# Side-chain replacements in a minibinder against HigB

The target is the bacterial mRNA interferase HigB.

Target sequence: MRVISLKLLREFWEQHPDAEMPLRHWYRISLNARWRALHDVRQDFPHADGVRTPSGDTVTVFNIGGNKYRLIVRIRYDFQLVNVRAVLTHDLYDEDKWKE

Starting binder sequence: QEKSAESYLQEMQEQLERMERYIEALISLLDRFRERLAKAGGESEKAEALRMAARIARRMYEQAMREFERLDAQLEALIQEEDDDEDALRRLQQ

Modelled complex:
């Protein structure tokens, strides 16, 4: 998949150093993957979850560093593109403000 | 005028952000062309014009993605060089 971008991941692990190795692992798997649907994503990341936002869009949420962090992306399967939307701590993710 | 390494990295980062916005705009445009094509019927003059516009926009998207990937790889390489230099200094200091 094409991934935009490493920037948000790097900015996050600069503030949370224990996220670097898990996020780099996610990034490498994603670059080499050819996902066509959530089922394919779950072959690589079994706990990946599709979440519908209030706007009607679906994002894909990954667990990073066990339960510590959440990576939120939009996947355009027709473009083979992963757009990184946010990386959050578990607590900020549970506040649901990222859905807005 | 001579630019510092920090200024150069910041400039590359700002360029990547502009390219991301541009790529997202092209994807949105391609989505709108797809929707209009679904409504236009297969062989109308309007459908043919939409297919032509979509081909042009798709080429622009592919070009933008190639440039984005090139610049992103350059930025990562420069950041990795800086990290390697820091690691080397730490080893010398024990």
């Amino acid at each position: 998949m094409r991934v935009i971008s490493l920037k948000l991941l790097r900015e996050f692990w600069e503030q949370h150093p224990d996220a670097e190795m898990p996020l780099r692992h996610w990034y490498r798997i994603s670059l080499n993957a050819r996902w066509r649907a959530l089922h394919d994503v779950r072959q690589d990341f079994p706990h990946a979850d599709g979440v519908r936002t209030p706007s009607g869009d679906t994002v894909t949420v990954f667990n990073i560093g066990g339960n510590k962090y959440r990576l939120i992306v939009r996947i355009r399967y027709d473009f083979q593109l992963v757009n990184v939307r946010a990386v959050l701590t578990h607590d900020l993710y549970d506040e649901d403000k990222w859905k807005e | 005028q001579e630019k510092s390494a920090e200024s150069y990295l910041q400039e590359m980062q700002e360029q990547l952000e502009r390219m991301e916005r541009y790529i997202e705009a092209l994807i949105s445009l391609l989505d709108r062309f797809r929707e209009r094509l679904a409504k236009a019927g297969g062989e109308s003059e309007k459908a043919e014009a939409l297919r032509m516009a979509a081909r042009i926009a798709r080429r622009m998207y592919e070009q933008a993605m190639r440039e984005f990937e090139r610049l992103d790889a350059q930025l990562e390489a420069l950041i990795q060089e800086e990290d390697d230099d820091e690691d080397a200094l730490r080893r010398l200091q024990q």

All structures and binding effects described here are computational predictions, not experimental measurements.

## Mutant 1

With E17->V, D31->E, F68->Q and L75->N, the template (the best design so far, initially the starting binder) is predicted to remain much the better binder. The mutant cannot be placed reliably on HigB. Valine cannot keep E17's salt bridge to target K7, and glutamine is a polar substitute for the ring against target I4, but neither loss is isolated.

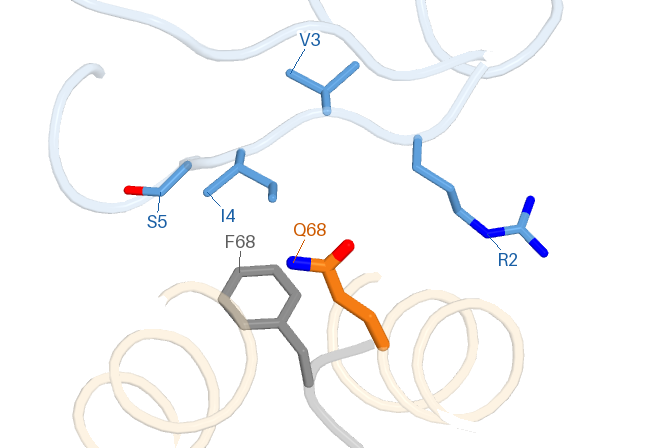
F68->Q near target R2, V3, I4 and S5, with the old side chain gray, the new one orange and target residues blue. These views use one predicted model apiece and draw its polar contacts as dashes; the description keeps to bonds found in a majority of the models.

## Mutant 2

E17->Q, E20->V, D31->N and I79->V together give a predicted complex far looser than the template's, with no dependable geometry. Removing these acids may matter: in the template, E17 and D31 pair with target K7 and R76, and E20 hydrogen-bonds to target S5.

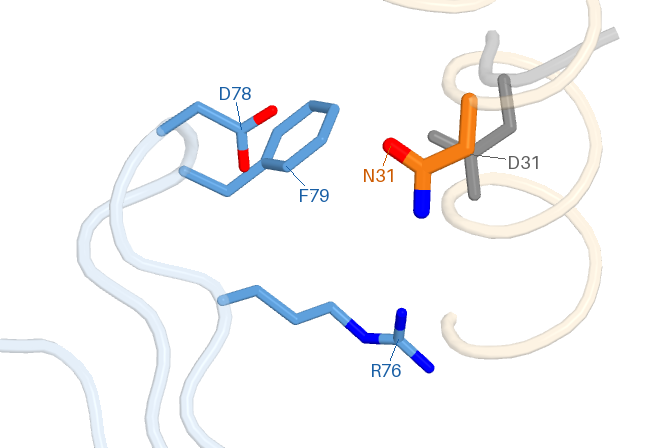
D31->N near target R76, D78 and F79.

## Mutant 3

Should E24->A, D31->W, R58->V and I79->Y be made, predicted recognition deteriorates sharply. The original residues contact target N83, R76, F79 and R10, respectively. The mutant's placement is too uncertain to show which disruption matters.

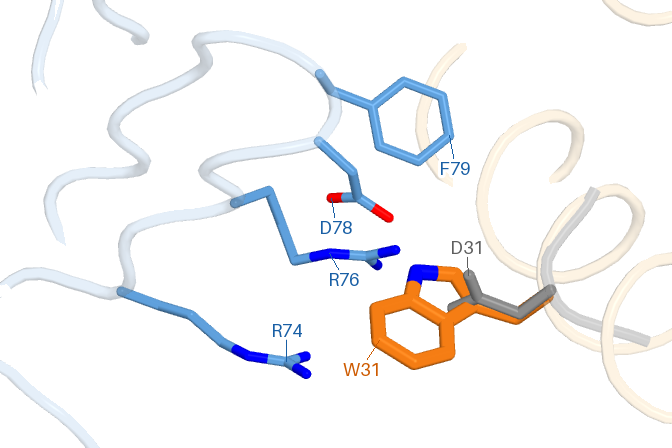
D31->W, laid onto the template's pose, near target R74, R76, D78 and F79.

## Mutant 4

If the binder undergoes R34->L, R58->W, E62->A and E76->L, its complex is expected to form far less readily. No credible arrangement emerges. Uncharged side chains cannot preserve the salt bridges from R34 to target D78, E62 to target R2, or E76 to target R10 and R24, which plausibly contributes.

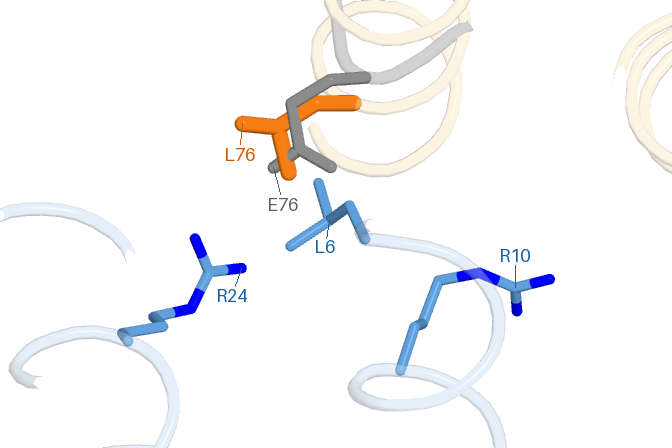
E76->L near target L6, R10 and R24.

## Mutant 5

With E20->W and Y61->S, the template is predicted to bind far better, and the mutant's position is unresolved. Tryptophan may crowd the space by target I4 and S5, while serine removes the ring that lies against target F79.

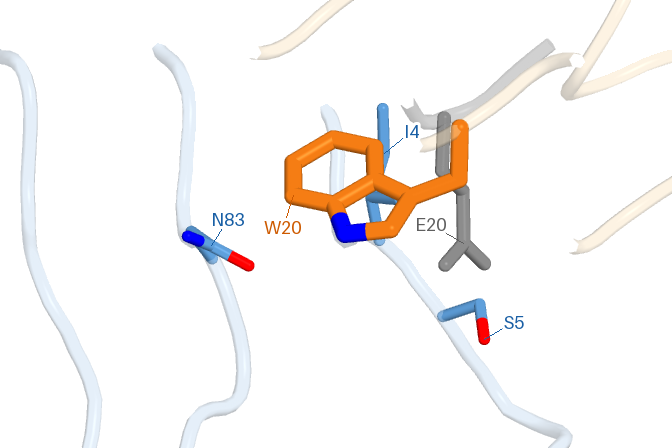
E20->W near target I4, S5 and N83.

## Mutant 6

L30->A with E76->L probably loosens the modelled complex. On the binder's first helix, A30 only grazes target F79, which leucine rested against. On the second, L76 still meets target L6 but loses the salt bridges to target R10 and R24. New hydrogen bonds from binder R58 and Y61 to the target backbone apparently do not compensate.

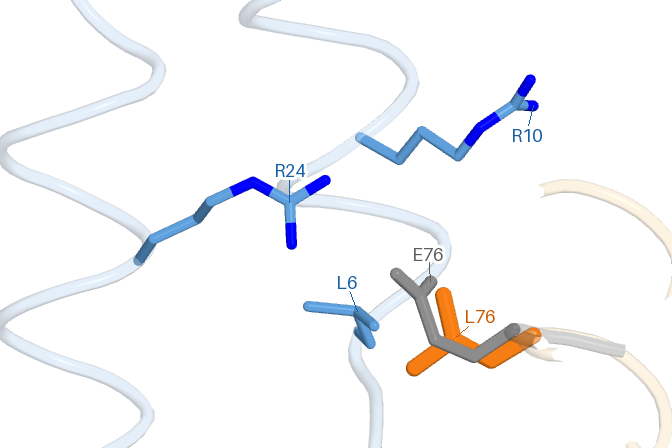
E76->L near target L6, R10 and R24.

## Mutant 7

Should A53->Q and Y61->F be made, predicted recognition continues essentially unaltered, and the template stays. Binder position 53 has no lasting target contact either way. F61 lies against target F79 as tyrosine did, suggesting that the hydroxyl is dispensable.

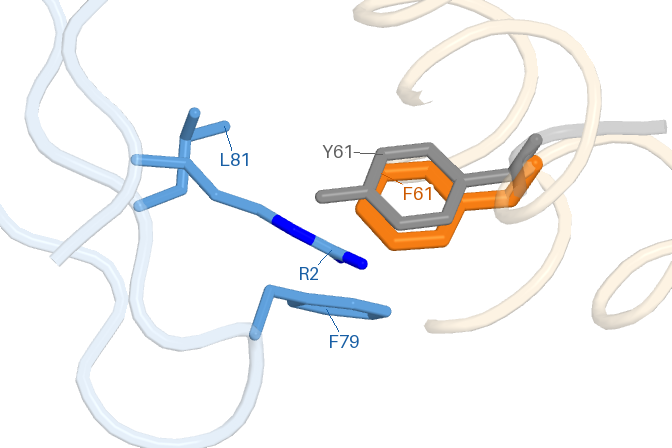
Y61->F near target R2, F79 and L81.

## Mutant 8

After E24->L, E62->Y, E69->D and E76->Q, the complex is expected to form less readily. L24 trades a hydrogen bond to target N83 for packing, and D69 keeps the salt bridge to target R2. Y62 and Q76 both disengage, so lost charge pairing with target R2, R10 and R24 is a likely cause.

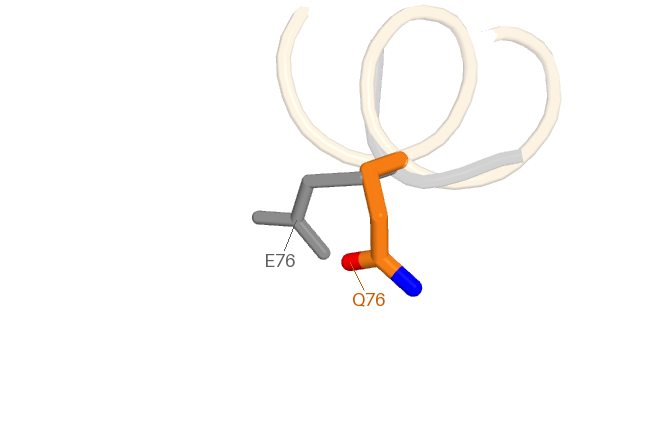
E76->Q, with the template laid onto the new pose and no target residue close enough to draw.

## Mutant 9

With L9->I, L30->V, Y61->F and M65->A, the template is outperformed in predicted binding, and this mutant takes its place. V30 and F61 retain contact with target F79. A65 still meets target R2 but no longer L81, and I9 stays off the interface.

Binder R58 gains a hydrogen bond to the backbone of target D78, while E20 loses its bond to target S5. Smaller side chains may let the helices settle better, but the contacts do not clearly explain the gain.

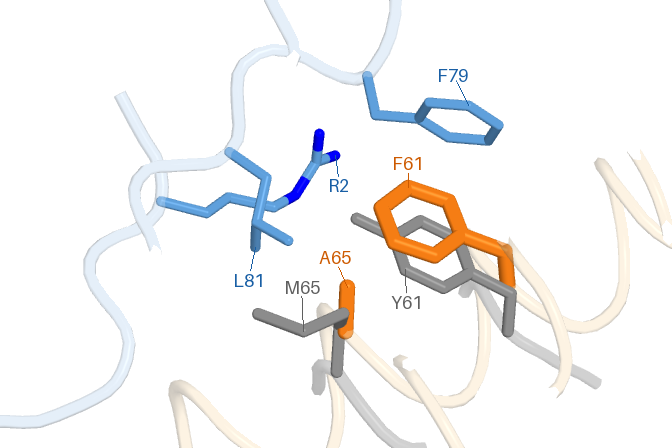
Y61->F and M65->A near target R2, F79 and L81.

## Mutant 10

E20->D, E24->R, E62->W and D72->G together are predicted to bind far more loosely than the template. No trustworthy complex is obtained. The replacements alter contacts with target I4, N83 and R2, and glycine may destabilize the binder's second helix, but their effects cannot be separated.

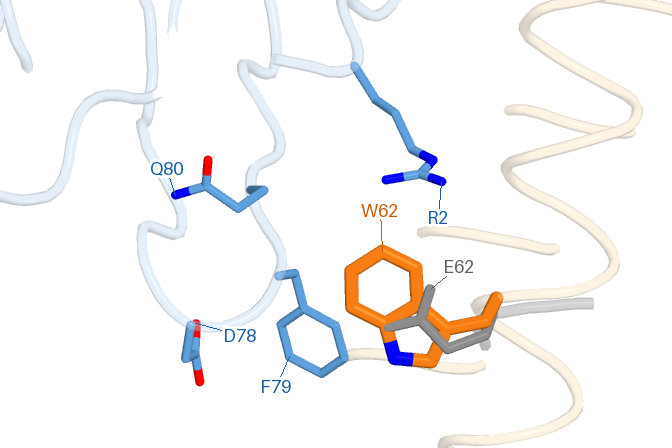
E62->W near target R2, D78, F79 and Q80.

## Mutant 11

Should E24->L and F68->Y be made, predicted recognition improves, and both enter the template. L24 gives up the hydrogen bond to target N83 but rests against both N83 and I4. Y68 stays against target I4, and binder I27 now reaches target L81. Better nonpolar coverage of these strands may explain the gain, and L24's presence suggests that it was not the main liability in mutant 8.

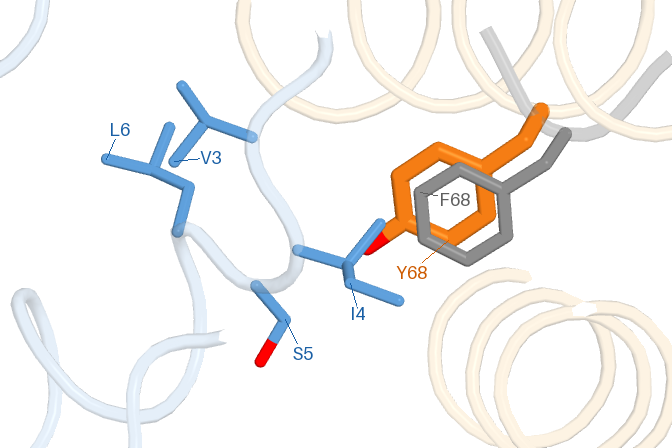
F68->Y near target V3, I4, S5 and L6.

## Mutant 12

If the binder undergoes E20->S, V30->I, E62->W and E76->Y, its complex is expected to form about as readily, and the template is retained. S20 and I30 keep their contacts with target I4 and F79. W62 exchanges a salt bridge for packing against target R2 and F79, while Y76 leaves target L6, R10 and R24 for Y27. These aromatic contacts, plus a new salt bridge from binder D83 to target R24, may offset the losses.

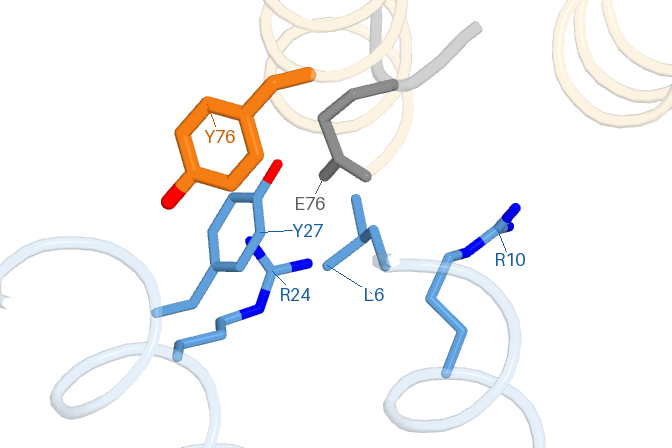
E76->Y near target L6, R10, R24 and Y27.

## Mutant 13

With D31->E and R58->T, the template remains the better binder in the prediction. E31 keeps the salt bridge to target R76 and escapes the like charge of target D78. T58, however, loses both the backbone hydrogen bond to target D78 and the contact with F79, making its shorter reach the likelier problem.

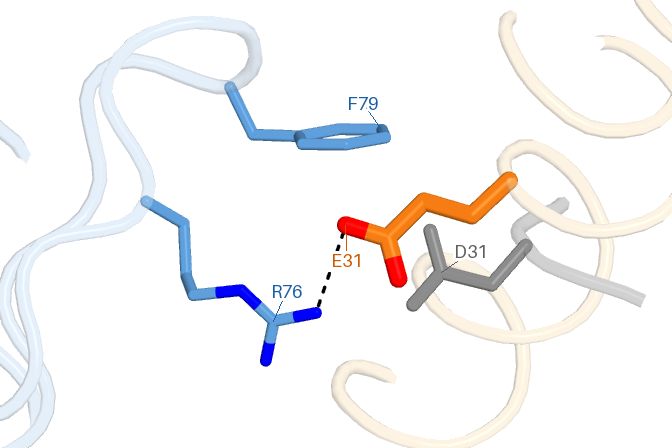
D31->E near target R76 and F79.

## Mutant 14

R58->G with E62->R probably gives a looser modelled complex than the template. Neither new residue holds a target contact. Glycine has no side chain to reach target D78 and F79, and R62 puts a positive charge where glutamate paired with target R2.

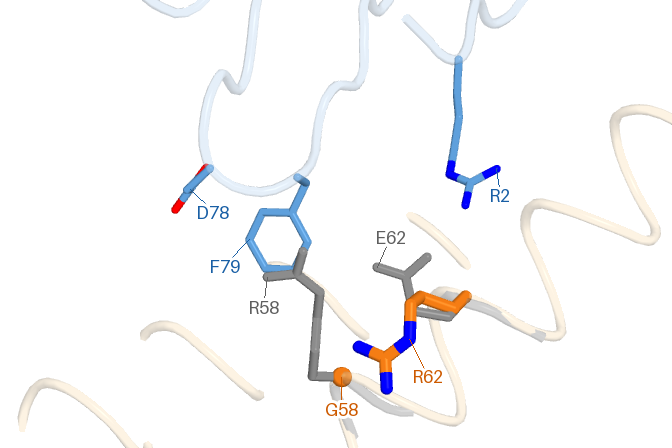
R58->G and E62->R near target R2, D78 and F79.

## Mutant 15

Should V30->M and E62->Y be made, predicted recognition deteriorates. M30 still meets target F79. Y62 lies against target R2 without a salt bridge, and binder F61 loses contact with that arginine. A weaker hold on R2 may be responsible, though mutant 12 tolerates tryptophan at 62 alongside other replacements.

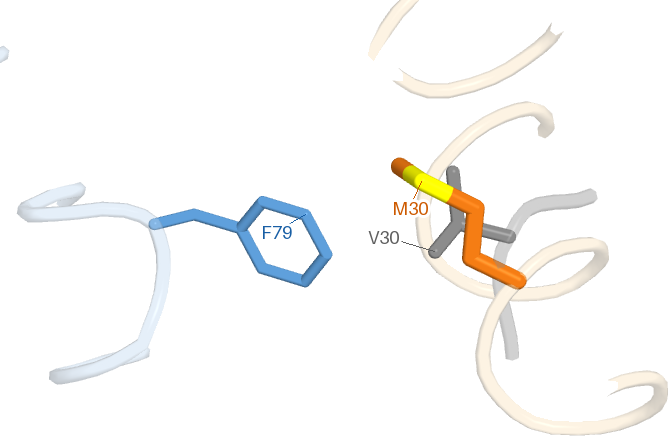
V30->M near target F79.

## Mutant 16

After E20->D and R66->D, the complex is expected to form more readily, and this mutant becomes the template. The shorter D20 leaves target I4 and hydrogen-bonds to the backbone of S5. D66 forms a salt bridge with target R2, where arginine had no steady contact. Binder Y68 also gains hydrogen bonds to the backbone of target S5 and L6. Either replacement, or both, could account for the gain.

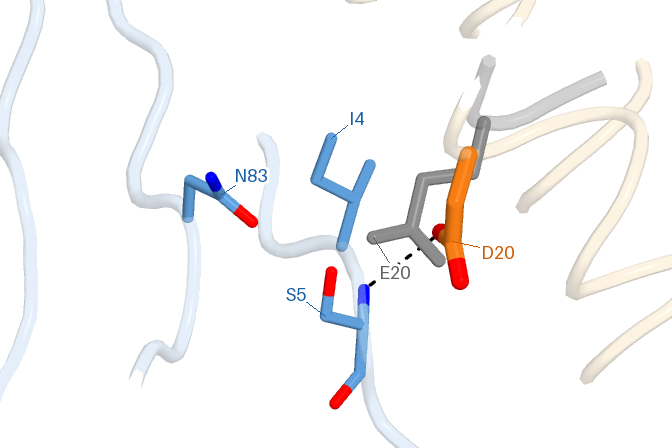
E20->D near target I4, S5 and N83.

## Mutant 17

With S4->A and Q13->D, the template is predicted to remain the better binder. Binder position 4, in a loop, stays clear of the target. D13 contacts target K7 and forms a salt bridge with R10, both of which glutamine only brushed. However, binder D20 and Y68 lose their hydrogen bonds to the backbone of target S5, which may outweigh the new pair.

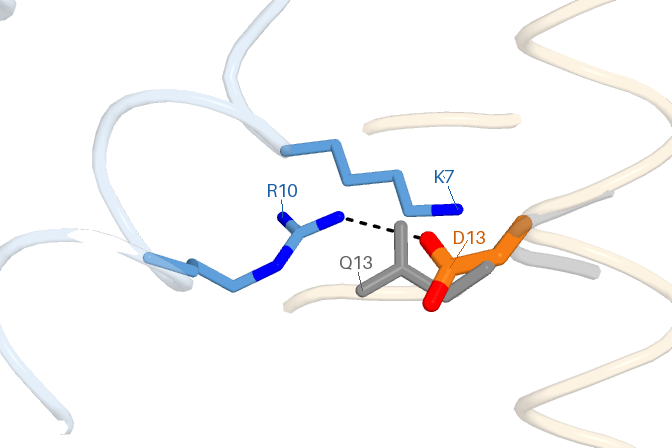
Q13->D near target K7 and R10.

## The best design

Mutant 16 is the best overall, with far better predicted binding than the starting design and a confidently modelled interface. It carries L9->I, E20->D, E24->L, L30->V, Y61->F, M65->A, R66->D and F68->Y.

Final binder sequence: QEKSAESYIQEMQEQLERMDRYILALISLVDRFRERLAKAGGESEKAEALRMAARIARRMFEQAADEYERLDAQLEALIQEEDDDEDALRRLQQ

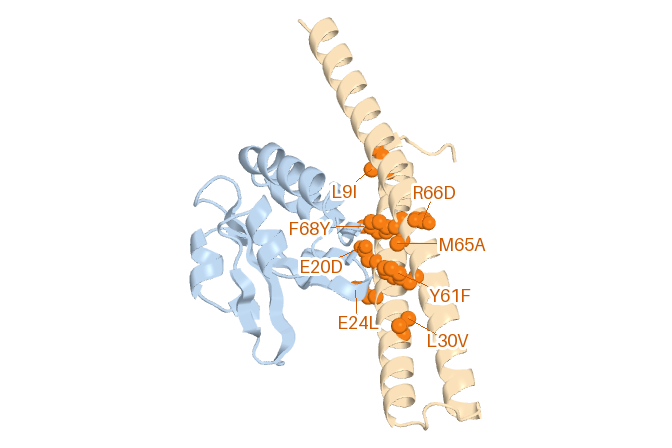
The final complex, with the target pale blue, the binder pale orange and side chains that differ from the start as orange spheres.

## What the predictions favor

The predictions favor nonpolar binder side chains over HigB's hydrophobic residues: I23, L24 and Y68 at target I4, and I27, V30 and F61 at target F79. Binder R58 adds the reach to contact both F79 and the backbone of target D78, while D20 and Y68 hydrogen-bond to the target backbone around S5.

Around this core, complementary charges are favored. Binder E62, D66 and E69 pair with target R2, E17 with K7, D72 with R10, E76 with R10 and R24, D31 with R76, and R34 with D78.

The predictions argue against shortening binder R58, shrinking position 30 to alanine, losing the ring at 61, or removing the acids at 62 and 76 without compensating contacts. An added salt bridge may not help if the hydrogen bonds to target S5 are lost. Because every mutant combines replacements, these preferences remain inferences.